# Fitting a nanobody to a DUF2141 protein

A single tyrosine sits among the phenylalanines, prolines and charged loops of one site on a DUF2141 domain-containing protein from Sphingomonadales. That protein is our target, and the binder is a nanobody. All structures and binding outcomes here are computed, and none has been tested by experiment.

Target sequence: MTITIAGLRNDKGVVQYCAAPRGSAFPDCEGTGVISGSVPISGQSATITLPRLANGEWAIAVFHDRNANGELDTFAGIPREGYGFSRNPGFRPRAPRFDEAVIELAGNANIDIRMRYLF

Starting nanobody: EVQLVESGGGLVQPGGSLRLSCTTSTSLDYIYAMGWYRQAPGKQRELVASITIFFPKKYADSMKGRFTISRDNARNTVFLEMNNLTTEDTAVYYCNALPFLESPSVGQYWGQGTQVTVSS

Modelled complex:
């Protein structure tokens, strides 16, 4: 699976990601079977390559961690980091459910994710 | 409107542990980020830890390894486990929440705070 990240606000920090299988606690990316990691930003885009991902149903979440040292942006105490999900669901005043982001993987896949920033 | 209720503060001896809880009036699915802040007398409020719905827990550098933030979606609760406390950890601890909003001008919500006192 190759994931192309677009709409990054700048090249500061990294993109962090998780790939969550069906039955996980998506969008919570801490759990059994969740594959996570980070990739560098180049030219306000990023590419995530997961060549050994098992076939099946997955939901992908990405996060622009502008403070690569793990510190939250503390200006006014408001997180200023961007996020995105597989299938690019429209804005809702809640996190997407698994079925709103689900991708069926059978062999190779190319996934485009557009970043969203609340601020 | 999101209401936040902190609990679990109190008096503890140095080296002791406490677990703070912050319960929200709404499902955590509607909350993008939650955090714990603290304010000691005569000091500015400072970030202790934060958790977003998806991504990595964040800690102030001085608290790494001693404090753990976690969430329980079924209980609409975020926890702060504090270990190996020192007198420098004495403060009022505040929970805050940033909901999923289309406009950031609505801002974030704060609890009323819970006192933590570390004293021999």
């Amino acid at each position: 699976m190759t994931i192309t990240i677009a709409g990054l606000r700048n090249d500061k920090g990294v993109v962090q990601y998780c790939a969550a299988p069906r039955g996980s606690a998506f969008p919570d990316c801490e759990g059994t079977g969740v594959i996570s990691g980070s990739v560098p930003i180049s030219g306000q885009s990023a590419t995530i390559t997961l060549p050994r991902l098992a076939n099946g149903e997955w939901a992908i979440a990405v996060f622009h961690d502008r403070n690569a040292n793990g510190e939250l942006d503390t200006f006014a105490g408001i997180p200023r980091e961007g996020y995105g999900f597989s299938r690019n669901p429209g804005f809702r005043p809640r996190a997407p459910r698994f079925d709103e982001a689900v991708i069926e993987l059978a062999g190779n896949a190319n996934i485009d994710i557009r970043m969203r920033y609340l601020f | 409107e999101v209401q936040l209720v902190e609990s679990g503060g109190g008096l503890v001896q140095p080296g002791g542990s406490l677990r703070l809880s912050c319960t929200t009036s709404t499902s955590l699915d509607y909350i993008y980020a939650m955090g714990w802040y603290r304010q000691a007398p005569g000091k500015q409020r400072e970030l202790v830890a934060s958790i977003t719905i998806f991504f990595p827990k964040k800690y102030a550098d001085s608290m790494k390894g001693r404090f753990t933030i976690s969430r329980d979606n079924a209980r609409n609760t975020v926890f702060l486990e504090m270990n190996n406390l020192t007198t420098e950890d004495t403060a009022v601890y505040y929970c805050n929440a940033l909901p999923f909003l289309e406009s950031p001008s609505v801002g974030q919500y704060w609890g009323q705070g819970t006192q933590v006192t570390v004293s021999s």

Residues are numbered sequentially along each chain, with no antibody scheme. The tyrosine is target Y83, which lies on a strand, as do target F63 and F85.

Every change is made in the binder. Each mutant is compared with the template, the best design so far, and replaces it only if predicted to be better. The first template is the starting nanobody, which the modelling cannot place reliably on the target.

## The binder's CDR2 and CDR3 loops

What happens with T52->I + F100->R, one change in CDR2 and one in CDR3?

Prediction: The mutant is a poorer predicted binder. Neither it nor the template has a dependable pose, so contacts cannot explain the result or assign it to either change.

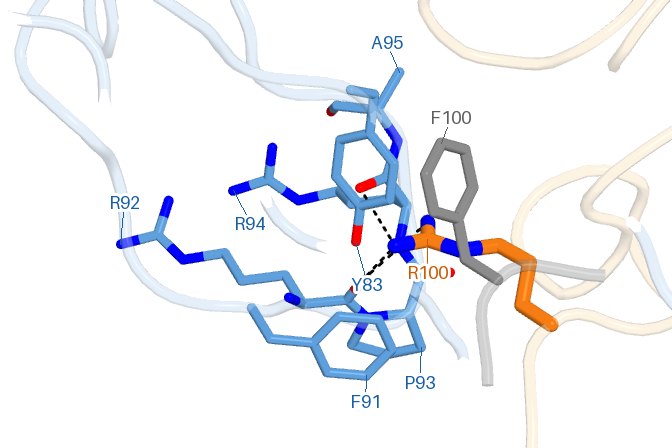
F100->R near target Y83, F91 and R94, with the old side chain in gray, the new one in orange and target residues in blue. These views use one predicted model apiece and draw its polar contacts as dashes; the text follows the consensus of the predictions, so the two can differ.

How does K58->R, which keeps a positive charge in CDR2, fare?

Prediction: The change is predicted to be neutral. Arginine forms a salt bridge with target D65 and a hydrogen bond to the backbone of target G77. These bring no clear advantage over the unplaced template, so lysine stays.

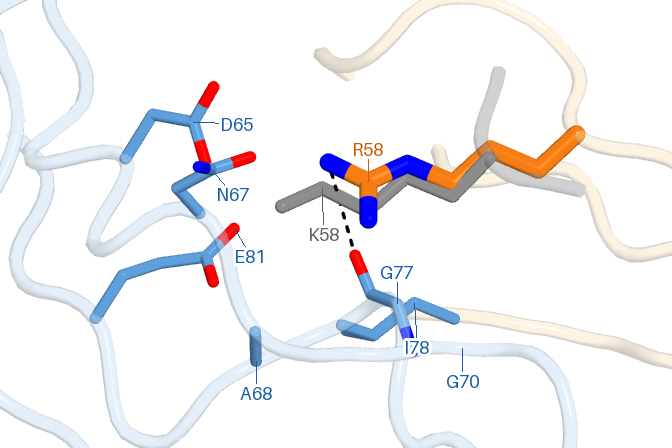
K58->R with target D65, G77 and E81.

What does P104->G do in CDR3?

Prediction: The modelled interaction gets stronger, and this mutant becomes the template. The binder now has a credible pose, although G104 only grazes target F91 and L118. Glycine allows backbone shapes that proline forbids, so the benefit probably comes from how the loop can bend.

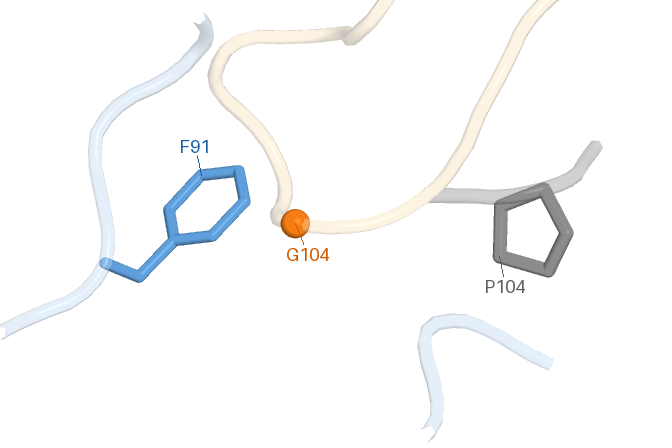
P104->G near target F91, with the old binder laid onto the new pose.

What if K58->I removes the CDR2 charge?

Prediction: Predicted binding is about the same, and the template stays. K58 forms salt bridges with target D65 and E81, whereas isoleucine packs against target P79. Binder A33 and Y37 gain contacts, while binder L47 leaves target L72. The new contacts may offset the lost ones, which suggests the salt bridges are replaceable.

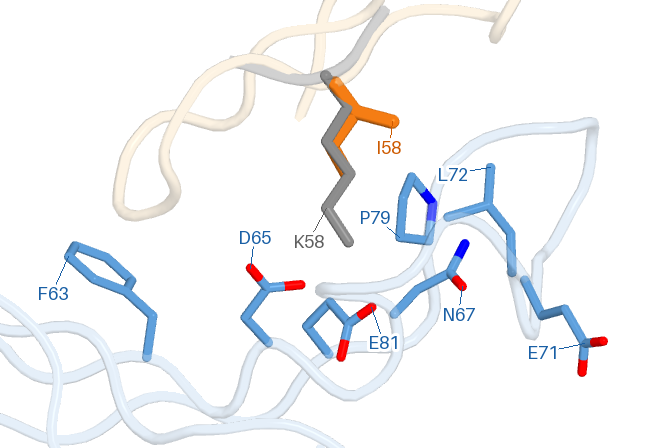
K58->I with target D65, P79 and E81.

How does CDR3 respond to G104->V?

Prediction: Predicted binding is weaker. Glycine's light touch on target F91 and L118 gives way to a binder with no reliable placement. Valine branches close to the backbone and, like proline, may restrict the loop.

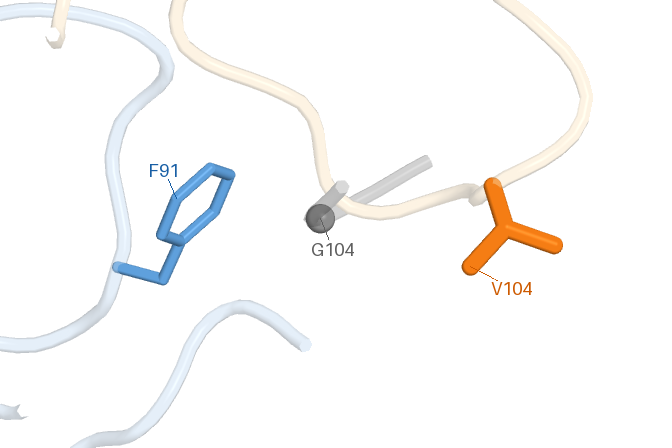
G104->V near target F91, with the mutant laid onto the earlier design's pose.

And what of two methionines in CDR3, F100->M + G104->M?

Prediction: The pair is predicted to be deleterious. In the template, F100 rests against target F91, P93 and R94, but the mutant's pose is uncertain. Losing the ring, the glycine or both could be responsible.

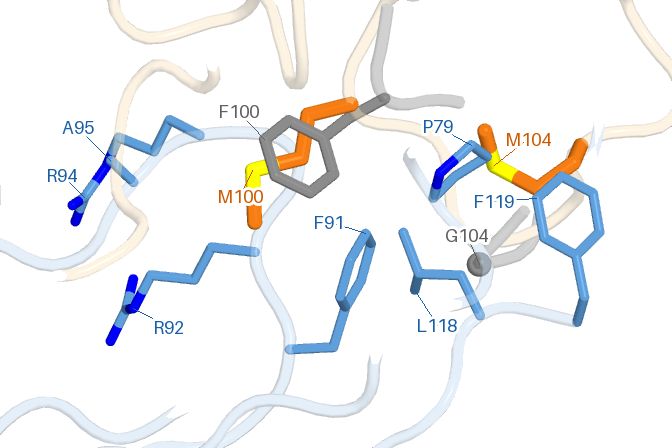
F100->M + G104->M with target F91, R94, L118 and F119.

## The target surface around Y83

What follows from I53->F + F100->W, which enlarges a side chain in each loop?

Prediction: The mutant is a better predicted binder and becomes the template. I53 touches only target A95, while F53 also reaches P27, Y83, F85 and P96. W100 keeps phenylalanine's contacts with target F91, P93 and R94 and adds Y83. Binder Y32 shifts its hydrogen bond from the backbone of target E81 to that of P79.

Broad, flat rings pack well against prolines and other aromatics, which plausibly explains the gain. This mutant alone cannot divide the credit between the changes.

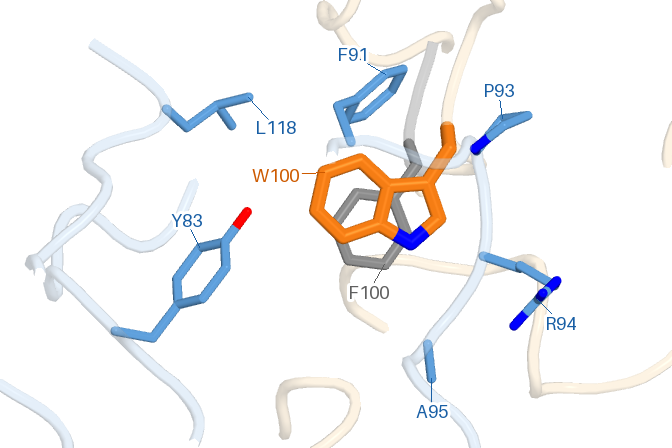
F100->W with target Y83, F91, P93 and R94.

What about aliphatic side chains at both positions, F53->I + W100->L?

Prediction: The modelled interaction gets weaker. I53 makes no lasting contact, and L100 packs on target F91, P93 and L118 but misses Y83 and R94. The pose moves, breaking the salt bridges from binder K57 to target E30 and from binder K58 to target D65. Together, the two rings appear to hold the binder in position.

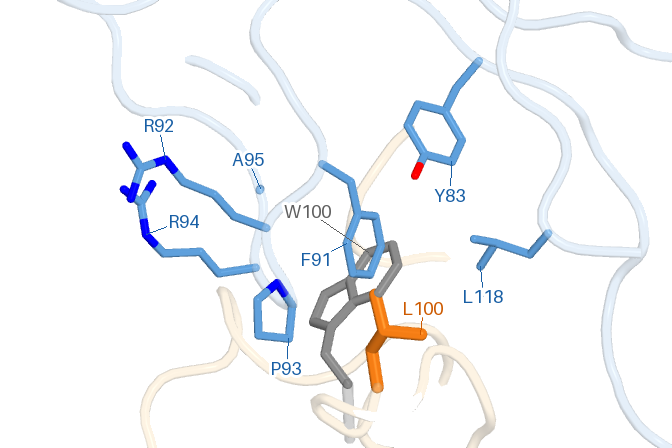
W100->L with target Y83, F91, P93, R94 and L118.

## Along CDR2

What is the effect of P56->L?

Prediction: Predicted binding is much stronger, and leucine is carried into the template. Both residues pack on target F63, so the local contact does not account for so large a gain.

Elsewhere, binder Y32 returns its hydrogen bond to the backbone of target E81, and it and binder A33 leave target P79. In the framework, the scaffold supporting the loops, Q44 now packs on target F75 and L47 forms a backbone hydrogen bond with target T74. Leucine may let the whole nanobody settle differently.

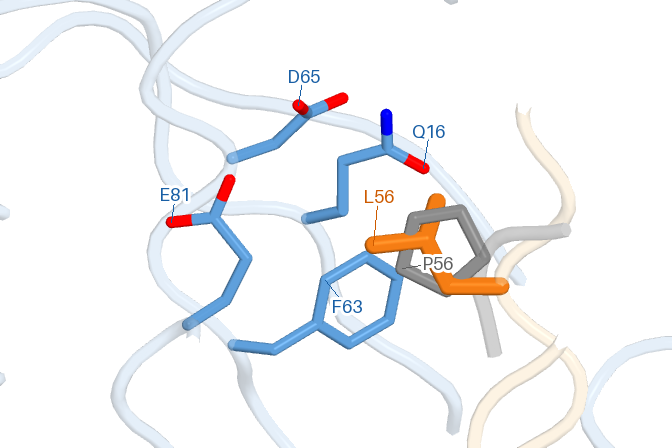
P56->L with target Q16, F63, D65 and E81.

How is an aromatic ring received at position 58, with K58->Y?

Prediction: This is a far poorer predicted binder. Tyrosine hydrogen-bonds to target E81 and packs among N67, L72 and P79, but lysine's salt bridges to D65 and E81 are gone. So are the framework contacts with target T74 and F75. Since isoleucine is tolerated on an earlier template, the ring's bulk may matter more than the lost charge.

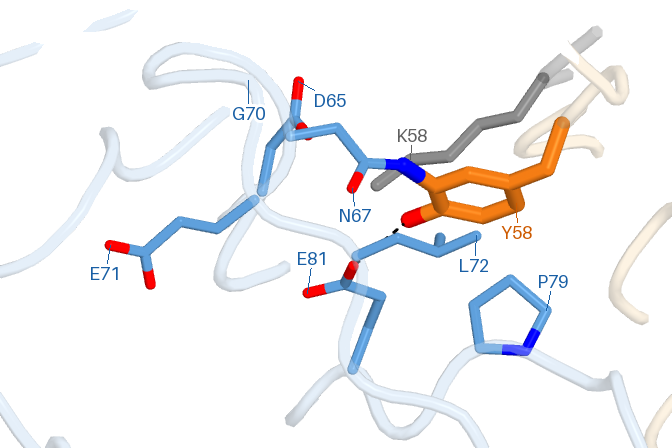
K58->Y with target D65, N67, L72, P79 and E81.

What difference does one hydroxyl make, in F53->Y?

Prediction: The modelled interaction gets much weaker. Tyrosine keeps target P27 and A95 but loses Y83 and F85, and the framework lets go of target T74 and F75. A buried hydroxyl needs room and a hydrogen-bond partner, and this patch may offer neither.

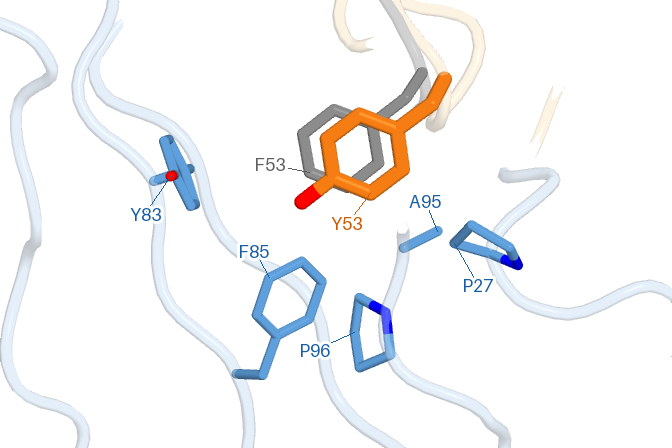
F53->Y with target P27, Y83, F85 and A95.

## The target's charged residues and their neighbours

What comes of trading an acid for a hydrophobe in CDR3, with E102->L?

Prediction: The change is predicted to be deleterious. Glutamate merely brushes target F91 and P93, whereas leucine packs on target R80 and F119. However, binder F53 and F54 lose target Y83, and binder W100 exchanges its hydrogen bond to Y83 for packing. The new contacts seem to come at the expense of the aromatic cluster.

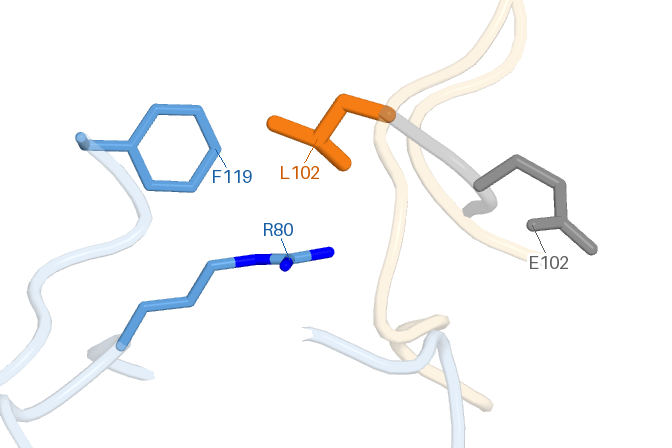
E102->L with target R80 and F119, the old binder laid onto the new pose.

How does a further positive charge in CDR2, L56->R, play out?

Prediction: Predicted binding is weaker. Arginine forms salt bridges with target D65 and E81, hydrogen-bonds to Q16 and the backbone of G70 and E71, and packs on L72. Yet it gives up leucine's contact with target F63, and the framework contacts with T74 and F75 disappear. Polar groups must shed water to pair up, so these bonds may be worth less than they appear.

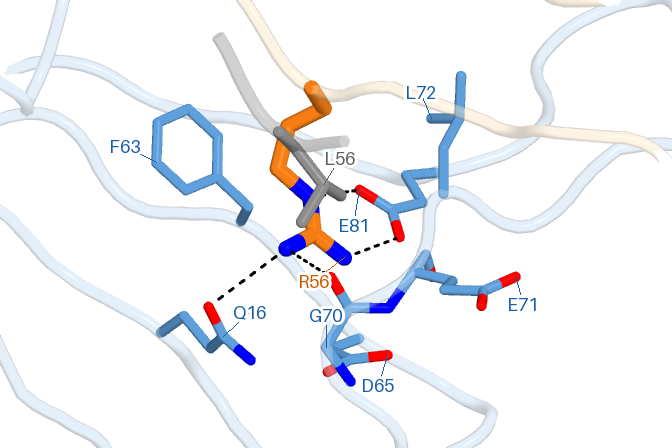
L56->R with target Q16, F63, D65 and E81.

What do two smaller, more polar residues do, in F55->N + W100->H?

Prediction: The mutant is a much poorer predicted binder. N55 keeps phenylalanine's packing on target D28 and adds a hydrogen bond to it. H100 retains target F91, P93 and R94 but loses A95 and the hydrogen bond to Y83. The framework again releases target T74 and F75. Either change could be the cause.

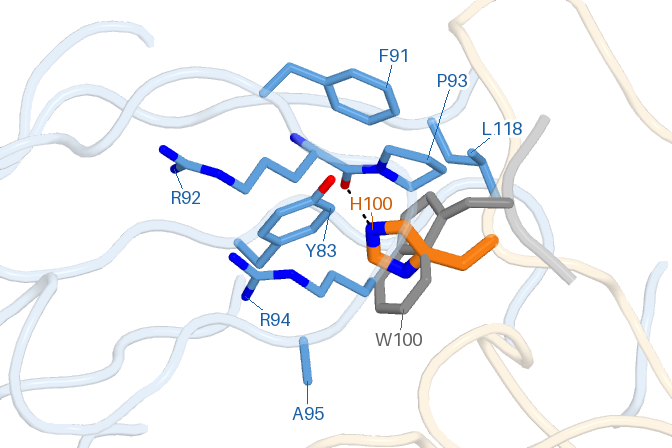
W100->H with target Y83, F91, P93, R94 and A95.

What if both replacements stay hydrophobic, as in F55->I + L98->M?

Prediction: The pair is predicted to be strongly deleterious. I55 keeps target D28 and adds E30, while M98, in CDR3, keeps target I78 and adds P79. These local gains do not explain the drop, which comes with lost framework contacts at target T74 and F75. Neither change is tested alone.

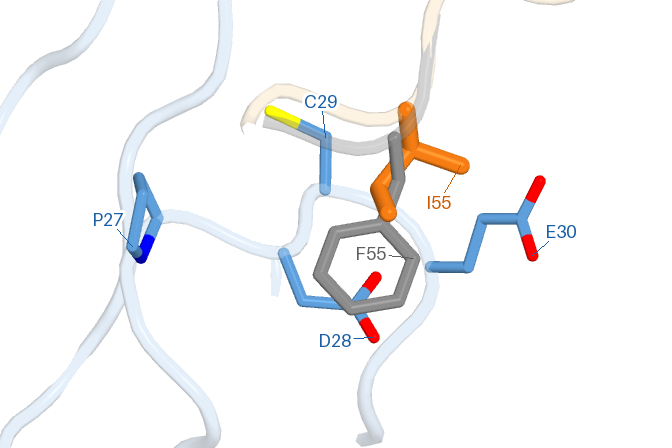
F55->I with target P27, D28, C29 and E30.

## Binder side chains near the target's phenylalanines

How does shortening a CDR2 side chain, L56->V, turn out?

Prediction: Predicted binding is far weaker. Valine still packs on target F63, but the framework contacts with target T74 and F75 vanish. Proline, valine and leucine all touch F63, so leucine's particular reach and shape may be what seats the binder.

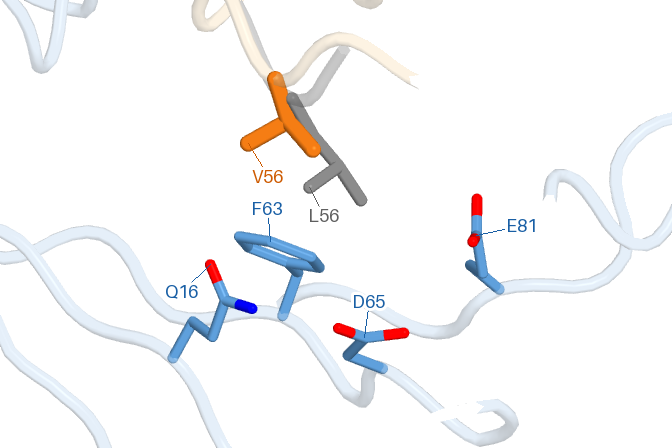
L56->V with target Q16, F63, D65 and E81.

What happens when G104->W puts the largest side chain in place of the smallest?

Prediction: The modelled interaction weakens sharply. Glycine skims target F91, L118 and F119, while tryptophan finds no consistent partner, and the framework loses target T74 and F75. As with the other residues tried here, the loop probably misses glycine's flexibility or small size.

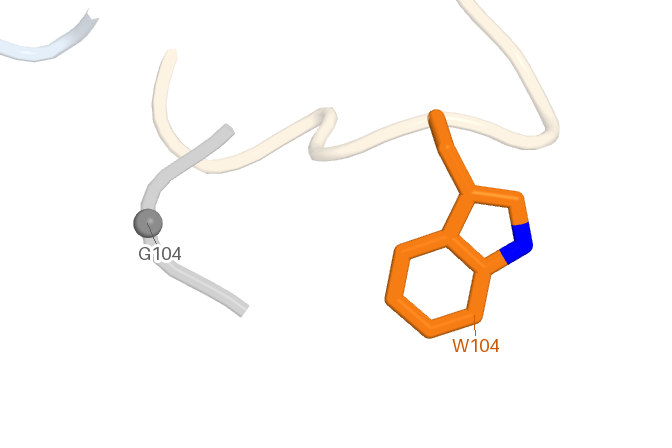
G104->W, with the old binder laid onto the new pose and no target residue near enough to draw.

What does F53->I do by itself?

Prediction: It gives a poorer predicted binder. Isoleucine holds only target A95, losing P27, Y83 and F85. Binder F54 picks up target F85 and a backbone hydrogen bond with C29, but binder Y32 stops packing on target Y83 and binder Q44 leaves F75. With W100 unchanged, this shows that F53 contributes in its own right.

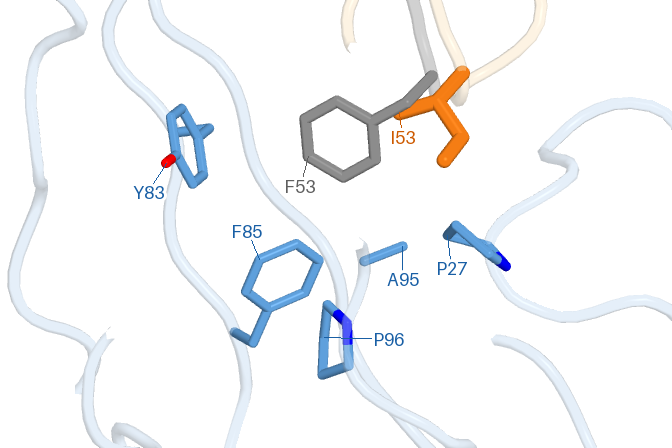
F53->I with target P27, Y83, F85, A95 and P96.

## The whole interface

The best design carries I53->F + P56->L + F100->W + P104->G. It is a far better predicted binder than the starting nanobody, and its interface is modelled with confidence.

Final nanobody: EVQLVESGGGLVQPGGSLRLSCTTSTSLDYIYAMGWYRQAPGKQRELVASITFFFLKKYADSMKGRFTISRDNARNTVFLEMNNLTTEDTAVYYCNALPWLESGSVGQYWGQGTQVTVSS

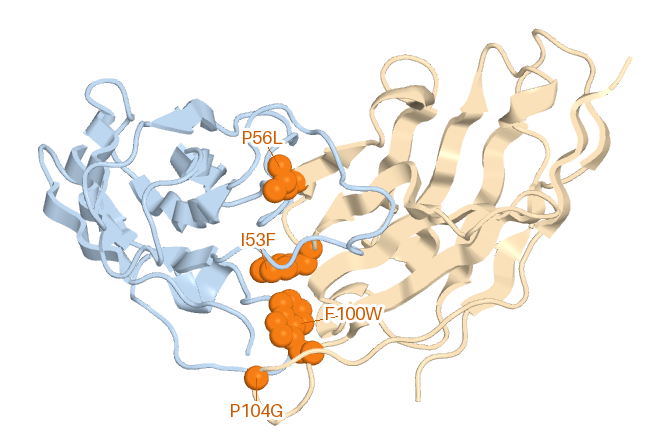
The final complex, with the target in pale blue, the binder in pale orange and the side chains that differ from the start as orange spheres.

The predictions favor a cluster of binder aromatics around target Y83. Position 53 does best as phenylalanine, covering target P27, Y83, F85 and A95. Tryptophan at 100 lies along target F91, P93, R94 and A95 and hydrogen-bonds to Y83, though it is only ever tested alongside another change. Binder Y32 and F54 complete the cluster.

They also favor leucine at 56, against target F63, and glycine at 104, apparently for the loop's shape. Binder K57 pairs with target E30, and binder K58 with target D65 and E81, although the charge at 58 looks replaceable. The contacts of framework Q44 and L47 with target F75 and T74 are worth watching, because they are lost in most of the poorer mutants made after L56 arrives.

The predictions argue against tyrosine at 53 or 58, isoleucine at 53, proline, valine or arginine at 56, leucine at 102, and added bulk at 104. Both mutants that replace F55 also do poorly, each with a second change. On this target, a new local contact is not expected to help if it unsettles the aromatic cluster or the framework's fit.